Our target was an esterase, an enzyme that hydrolyses ester bonds, from the Mycobacteriaceae.

Target sequence: MVAVDGGGGYWHKRASGDDAGSMVLDELLPMLTDQGLDTSRVGFIGWSMGGYGALLLGARLGPARTAAICAVSPALWTSPGAAAPGAFDDAADYEANSVWGLPALGQIPVRIDCGNSDPFASATREFIAQLPNPPAGGFSPGGHDGGFWSQQLPAEISWLAPLLVRG

Starting binder, 87 residues: MKKKEIEIEYTYDPKDGFKNIKEEEIDEDDDDDDDDDDSEDEKEERRLTRQTAKLLRKYVKGKSANALIVFGFSKSSKKRVYVYRPE

Structure prediction before any mutation:
């Protein structure tokens, strides 16, 4: 297992030169292979901004290399104008790095969990409705917080782990 | 019985790539991770990632498995990577 703190650039190339997405896909995965981890396929899980990152980078890596995606309370906005300040440089940056309508997400096992009281719940419902296939997971009581995320982890790992096992 | 895992911390810089800066043995009763300089989000993120590592290790014990990549939610000024391995 590998945990990544990608900073505040929201997992994509920014005008500043920040690019946590390329760090993961082009530099981290090769380093993990050199460390003896099996990266022939990889699973992704993340919370909030990291939930968006799991969707984005899992889709970009593609269905041949992405074993599963679990997006937890993903930071999603239905338009560039709705996005939080600092999440994208501008509308063009939003469109270039949108997880909406990505065909790869119909070819990869996806789980999405979100709390009913989460500020992202509405956008997450819209995102799920436009996915090519219904994802695993769903909505349950909880907010955008570590308590909800900790409570969901056993079910999320029970779903993920069989998809990662190679034998 | 105690189950042990090694946490390996790397920093990342675009010029120099990944640099191993710390290795630490983690067990089920370990709560020495809180740095006074860390935000509440950073502390919570580490607890969640360690919980994830423990759950995953229990599930895949004795089996070969693909890597799981875990994306956090904290907005640190530095990029960090934590690799979790069995002892």
């Amino acid at each position: 297992m590998v945990a990544v703190d990608g900073g505040g650039g929201y997992w994509h190339k920014r005008a500043s030169g920040d690019d946590a997405g390329s760090m993961v896909l082009d530099e981290l995965l090769p380093m993990l292979t050199d460390q003896g981890l099996d990266t022939s396929r990889v699973g992704f899980i993340g919370w909030s901004m990291g939930g968006y990152g799991a969707l984005l980078l899992g889709a970009r890596l593609g269905p041949a290399r992405t074993a599963a995606i679990c997006a937890v309370s993903p930071a999603l906005w239905t338009s560039p104008g709705a996005a939080a300040p600092g999440a994208f440089d501008d509308a063009a940056d939003y469109e270039a790095n949108s997880v909406w309508g990505l065909p790869a997400l119909g070819q990869i096992p996806v789980r999405i969990d979100c709390g009913n009281s989460d500020p992202f719940a509405s956008a997450t419902r819209e995102f799920i409705a436009q996915l090519p296939n219904p994802p695993a997971g769903g909505f349950s009581p909880g907010g955008h917080d570590g308590g909800f995320w900790s409570q969901q982890l056993p079910a999320e790992i029970s779903w993920l782990a069989p998809l990662l096992v190679r034998g | 019985m105690k189950k042990k895992e090694i946490e390996i911390e790397y920093t990342y810089d675009p010029k120099d790539g990944f640099k191993n800066i710390k290795e630490e043995e983690i067990d089920e009763d370990d709560d020495d991770d809180d740095d006074d300089d860390d935000s509440e989000d950073e502390k919570e993120e580490r607890r969640l990632t360690r919980q994830t590592a423990k759950l995953l290790r229990k599930y895949v014990k004795g089996k070969s498995a693909n890597a799981l990549i875990v994306f956090g939610f904290s907005k640190s000024s530095k990029k960090r990577v934590y690799v979790y391995r069995p002892e």

The site centred on two target strands, around Val2 and Phe44. The binder's third strand lay between them and hydrogen-bonded to both backbones, while its helix rested against the target's Leu153 and Ile157. All structures and outcomes here were predicted by computer, with none tested in the laboratory.

We began with alanine in place of the binder's Tyr59 and arginine in place of Tyr82. This candidate ranked level with the start, which we kept. Alanine scarcely reached the target helix where tyrosine had met Ser158 and Ala161. Arginine gave up packing against the target's Ala3 but preserved the backbone hydrogen bond. Neither ring seemed essential.

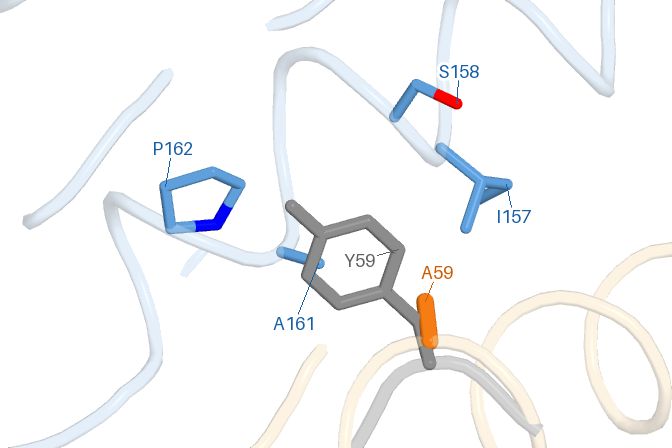
Alanine in place of Tyr59 near Ile157, Ser158 and Ala161, with the old side chain gray, the new one orange and target residues blue. Each close-up shows one of several predicted models, with close polar atoms joined by dashes; the text follows the consensus of the predictions, so the two can differ.

Next came arginine in place of both Ser64 and Tyr82, valine in place of Ala65 and glutamine in place of Arg85. The prediction hardly moved, so the start stayed. Valine added contact with the target's Val165, and glutamine with Leu37, to no net benefit. Loop position 64 held the target's Arg166 through its backbone, which a new side chain could leave intact.

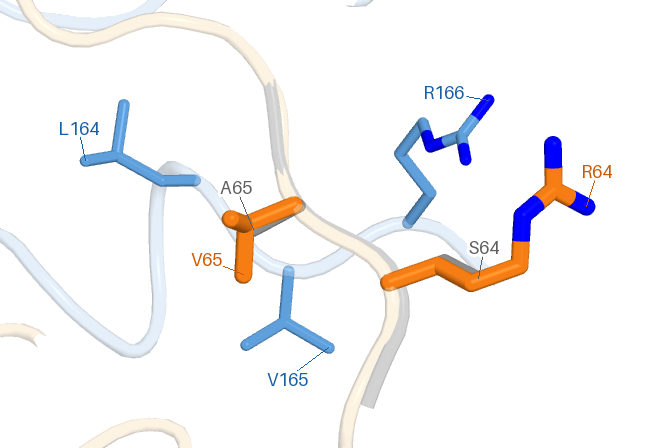
Valine in place of Ala65 and arginine in place of Ser64, beside target Leu164, Val165 and Arg166.

A candidate with arginine in place of Tyr12, isoleucine in place of Leu55, methionine in place of Leu68 and glutamine in place of Gly72 came out behind. Arginine formed a salt bridge with the target's Glu27, and isoleucine kept leucine's partners. But methionine traded the target's Gly43 and Phe44 for Ile157, and position 72 lost its backbone bond to Gly50. Disturbing the central strand and the loop after it may have outweighed the salt bridge.

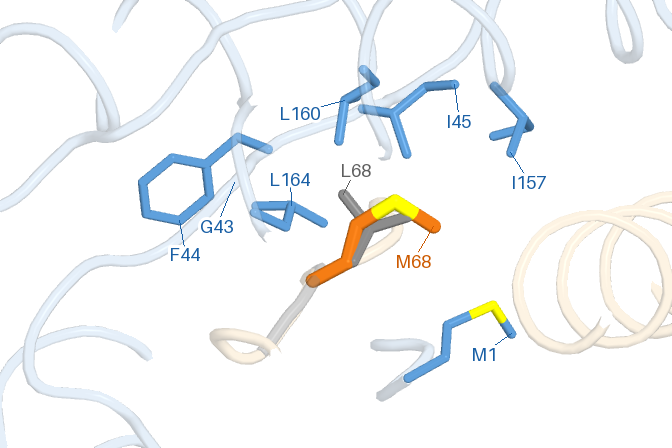
Methionine in place of Leu68, among target Met1, Gly43, Phe44, Ile45 and Ile157.

Methionine in place of both Ala65 and Asn66 left the ranking about the same and was not adopted. Met65 reached the target's Val165, while Met66 lost asparagine's hydrogen bond to Asp38 but retained the backbone bond to Leu164. This loop appeared tolerant.

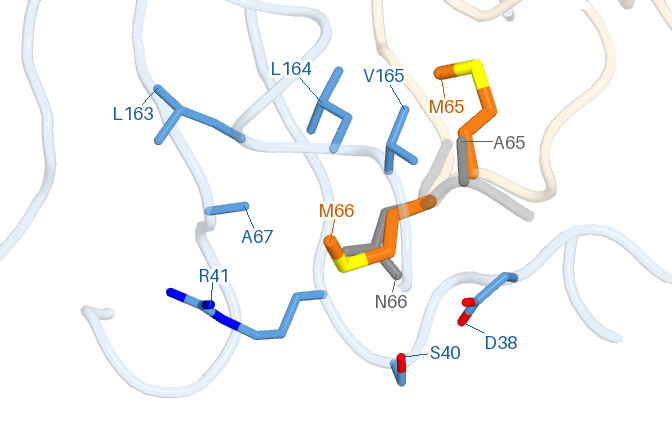
Methionine in place of Asn66 and Ala65, near target Asp38, Arg41, Leu164 and Val165.

With lysine in place of Ser64 and leucine in place of Ile69, the candidate was expected neither to help nor to hurt, and we stayed with the start. Leucine exchanged the target's Leu29 for Val42 while still touching Val2 and Phe44. Both positions kept their backbone bonds, so one hydrophobic strand residue apparently stood in for another.

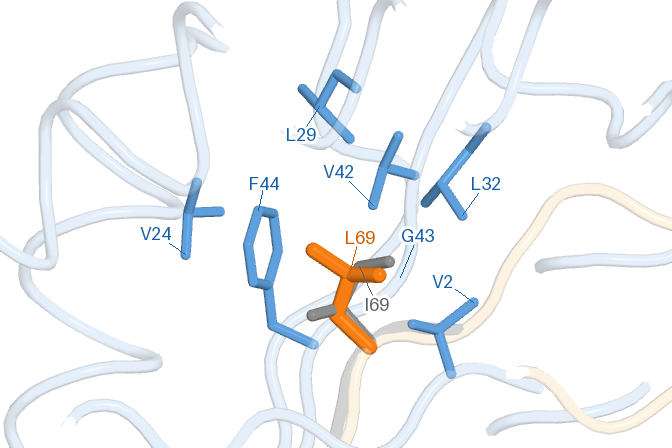
Leucine in place of Ile69, with target Val2, Leu29, Val42 and Phe44.

We then saw methionine in place of Leu56, phenylalanine in place of Tyr59, isoleucine in place of Ala67 and leucine in place of Ile69. These finished roughly even with the start and were set aside. Phe59 gained the target's Ile157, but Met56 lost Met1. Ile67 reached Leu32 but dropped its backbone bond to Asp38. The gains and losses may have cancelled.

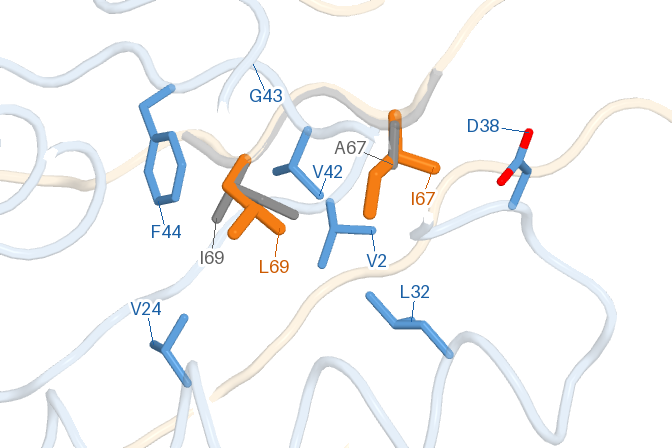
Leucine in place of Ile69 and isoleucine in place of Ala67, near target Val2, Leu32, Asp38 and Phe44.

Lysine in place of Leu68, with asparagine in place of Phe71, ranked lower. Phenylalanine had filled a pocket lined by the target's Val4, Trp11, Val24, Phe44, Gly50, Gly53, Ala54 and Leu57; asparagine touched only Trp11 and Gly50 there. Lysine lost the target's Phe44, Ile45 and Leu160. Polar groups are costly to bury without partners, which probably counted against this pair.

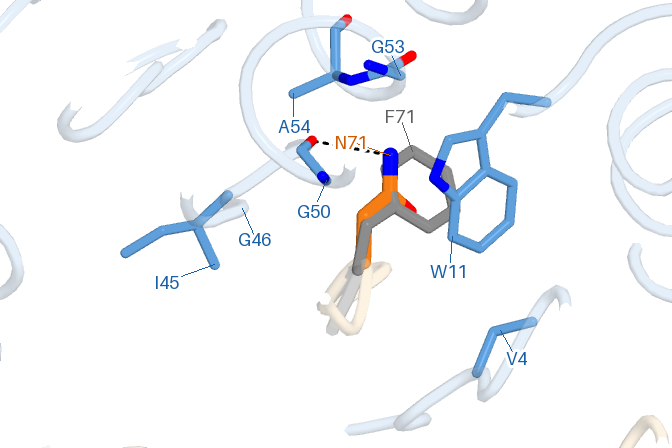
Asparagine in place of Phe71, with target Val4, Trp11, Gly50 and Ala54.

Another candidate carried proline in place of Glu45, glutamine in place of Leu55, leucine in place of Phe71 and isoleucine in place of Arg85. It fell behind in the prediction. Proline removed a like-charge encounter with the target's Asp5, but it can disrupt a helix, and glutamine put a polar group against the target's Leu153 and Ile157. Leu71 occupied part of the pocket, missing Val4, Val24 and Phe44. No single cause could be separated out.

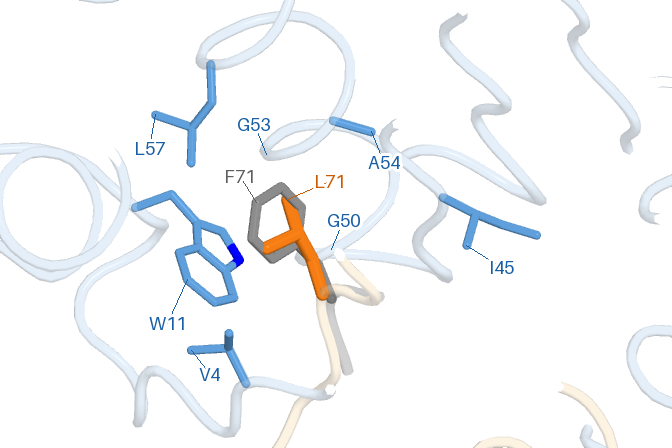
Leucine in place of Phe71, among target Val4, Trp11, Ala54 and Leu57.

Methionine in place of Phe18, aspartate in place of Leu48, methionine in place of Gln51 and phenylalanine in place of Tyr82 together ranked far lower. The binder could not be placed reliably, so only the old contacts offered clues. Phe18 had covered the target's Met23, Leu28 and Met31, Leu48 had leaned on Trp47 and Trp149, and Gln51 had hydrogen-bonded to Ser150. A charge beside those tryptophans was one plausible problem.

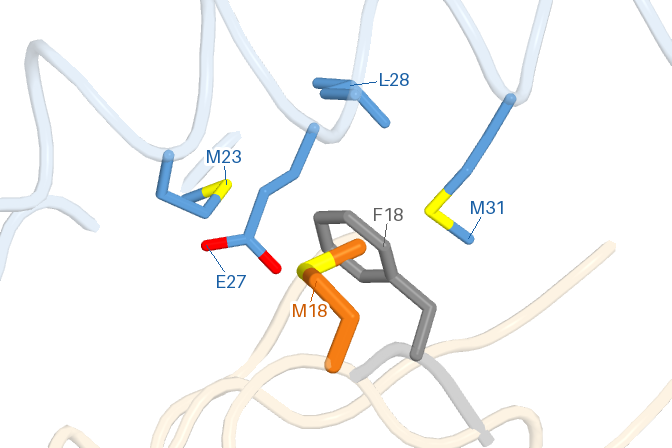
The site of methionine in place of Phe18, with target Met23, Glu27, Leu28 and Met31.

Proline in place of Ala53 and glutamate in place of Lys78 were expected to hurt. Position 53 still touched the target's Met1, and position 78 still only grazed Asp5. However, the binder's nearby Gln51 lost its hydrogen bonds to the target's Ser150, perhaps because proline, lacking a backbone hydrogen to donate, distorted the helix.

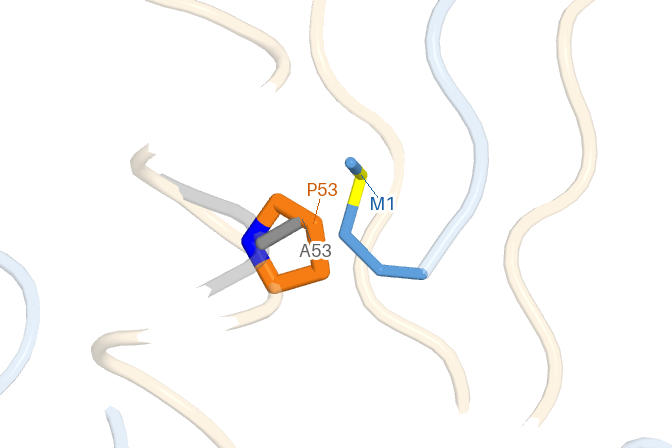
Proline in place of Ala53, beside target Met1.

Valine in place of Ala67, with leucine in place of Phe71, came out ahead and became the best design so far. Valine traded the target's Leu37 for Val2, Thr39 and Val42, keeping its backbone bonds to both Asp38 and Gly43, as isoleucine had not. Leucine held much of the pocket, this time including Val4. Since Leu71 had also appeared in a losing candidate, the credit could belong to valine or to the combination.

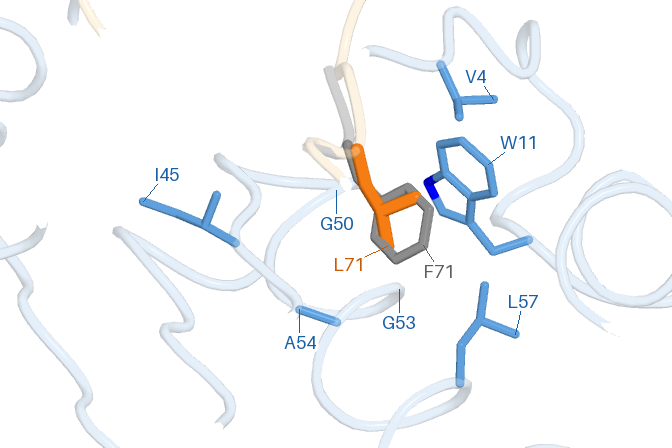
Leucine in place of Phe71, in the pocket of target Val4, Trp11, Gly53 and Leu57.

On that background came leucine in place of each of Glu44, Ala53 and Ile69, and valine in place of Arg85. This candidate ranked higher, and all its mutations were carried forward. Leu44 reached the target's Trp149 as well as Gly146, offering the ring a nonpolar neighbour. Leu53 stayed on Met1, while Val85 gave up a hydrogen bond to Gln35. Leu69 had appeared in level candidates before, so the helix mutations seemed the likelier contributors, though neither was tested alone.

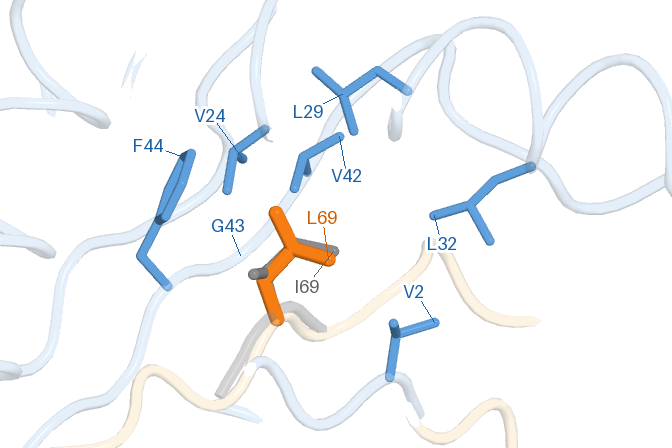
Leucine in place of Ile69, near target Val2, Leu29, Val42 and Phe44.

We moved to valine in place of Ala65, phenylalanine in place of Leu68, threonine in place of Gly72 and tyrosine in place of Ser76. The prediction put this behind the best design so far, although Val65 and Phe68 both touched more of the target. Tyr76 lost serine's hydrogen bond to the target's Asp5, and Thr72, like glutamine earlier, lost the backbone bond to Gly50. Glycine may permit a turn there that other residues resist.

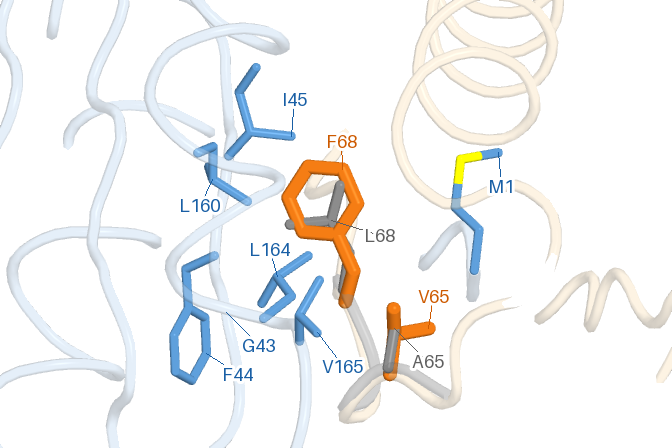
Phenylalanine in place of Leu68 and valine in place of Ala65, with target Met1, Phe44, Leu160 and Val165.

Glutamate in place of Lys63 and serine in place of Val81 came out far behind. Glutamate still touched the target's Val165, but serine lost valine's packing against Val4 and Leu28. Being small, polar and less suited to a strand than valine, serine was the stronger suspect, although the charge reversal may also have mattered.

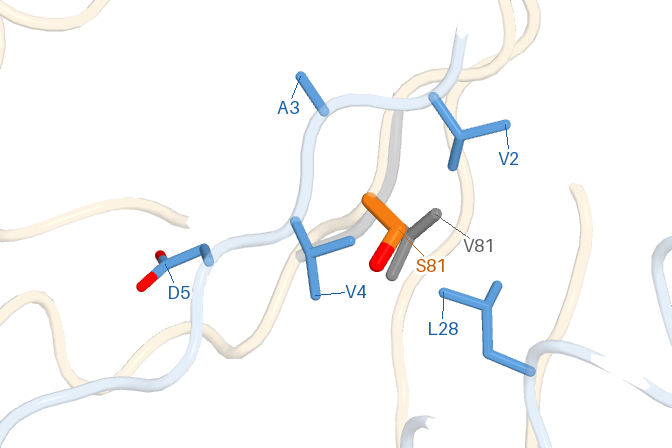
Serine in place of Val81, near target Val4, Asp5 and Leu28.

Then came leucine in place of Phe18, tryptophan in place of Asn66, methionine in place of Tyr84 and phenylalanine in place of Val85, which were expected to hurt badly. Trp66, Met84 and Phe85 each gained some packing, but Leu18 no longer reached the target's Leu28 and Met31. The binder's Val67 also lost its backbone bond to the target's Asp38. The added bulk apparently could not make up for these losses.

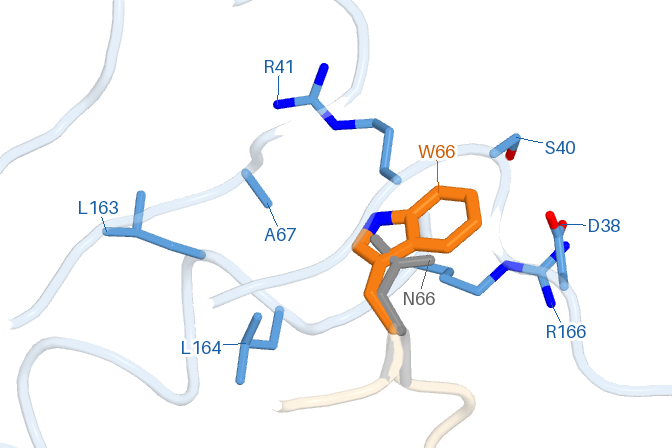
Tryptophan in place of Asn66, beside target Asp38, Arg41, Leu164 and Arg166.

Phenylalanine in place of Leu53, with serine in place of Tyr59, ranked below the best design so far. Phe53 touched only the target's Met1, as leucine had, and Ser59 withdrew from Ser158 and barely reached Ala161. Because alanine at 59 had been tolerated earlier, the contacts did not clearly explain this result.

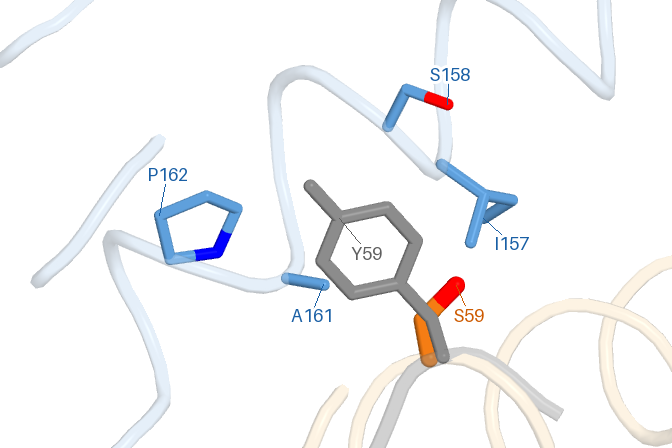
Serine in place of Tyr59, near target Ile157, Ser158 and Ala161.

With arginine in place of Leu53, glutamate in place of Leu69, isoleucine in place of Val70 and serine in place of Tyr84, the candidate dropped far behind. The central strand slipped by one residue: Glu69 took over Val70's backbone bonds to the target's Val2 and Val4, and Ile70 entered Leu71's pocket. The shift may have spared glutamate from burial against the target's Phe44. Arg53 still touched Met1, while Ser84 kept only its backbone bond there.

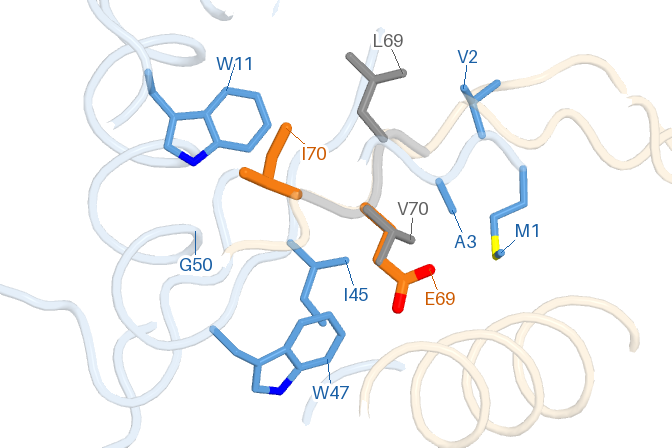
Glutamate in place of Leu69 and isoleucine in place of Val70, with target Val2, Trp11, Ile45 and Trp47.

The best design overall therefore carried Leu44, Leu53, Val67, Leu69, Leu71 and Val85. It ranked above the start, with a confidently predicted interface.

Final binder: MKKKEIEIEYTYDPKDGFKNIKEEEIDEDDDDDDDDDDSEDEKLERRLTRQTLKLLRKYVKGKSANVLLVLGFSKSSKKRVYVYVPE

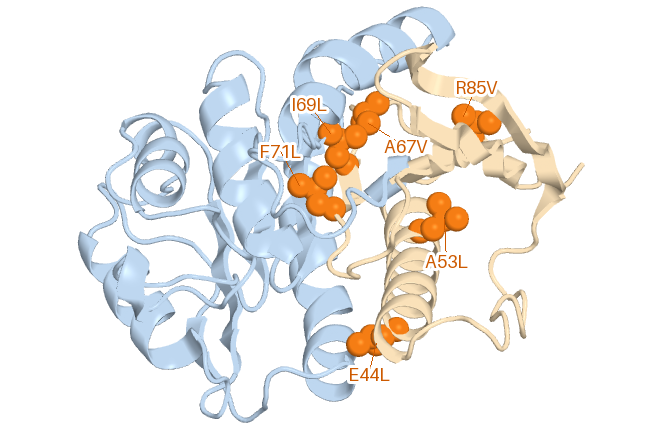
The whole final complex, with the target pale blue, the binder pale orange and the side chains that differ from the start as orange spheres.

So what did this target want? The predictions favored a hydrophobic strand, backbone-bonded to the target's strands on either side: valine at binder position 67, leucine at 68, leucine or isoleucine at 69, valine at 70 and a large nonpolar residue at 71, followed by glycine. On the binder's helix, they favored leucines facing the target's Trp47, Trp149, Met1 and Ile157, with Gln51 bonding to Ser150. They also favored keeping the binder's Phe18 and Val81 against the target's Leu28, while binder positions 64, 65 and 82 were more forgiving.

Because mutations came in groups, these preferences remained inferences. The predictions argued against polar or charged residues in the hydrophobic core, proline in the helix, and extra bulk that came at the expense of backbone hydrogen bonds.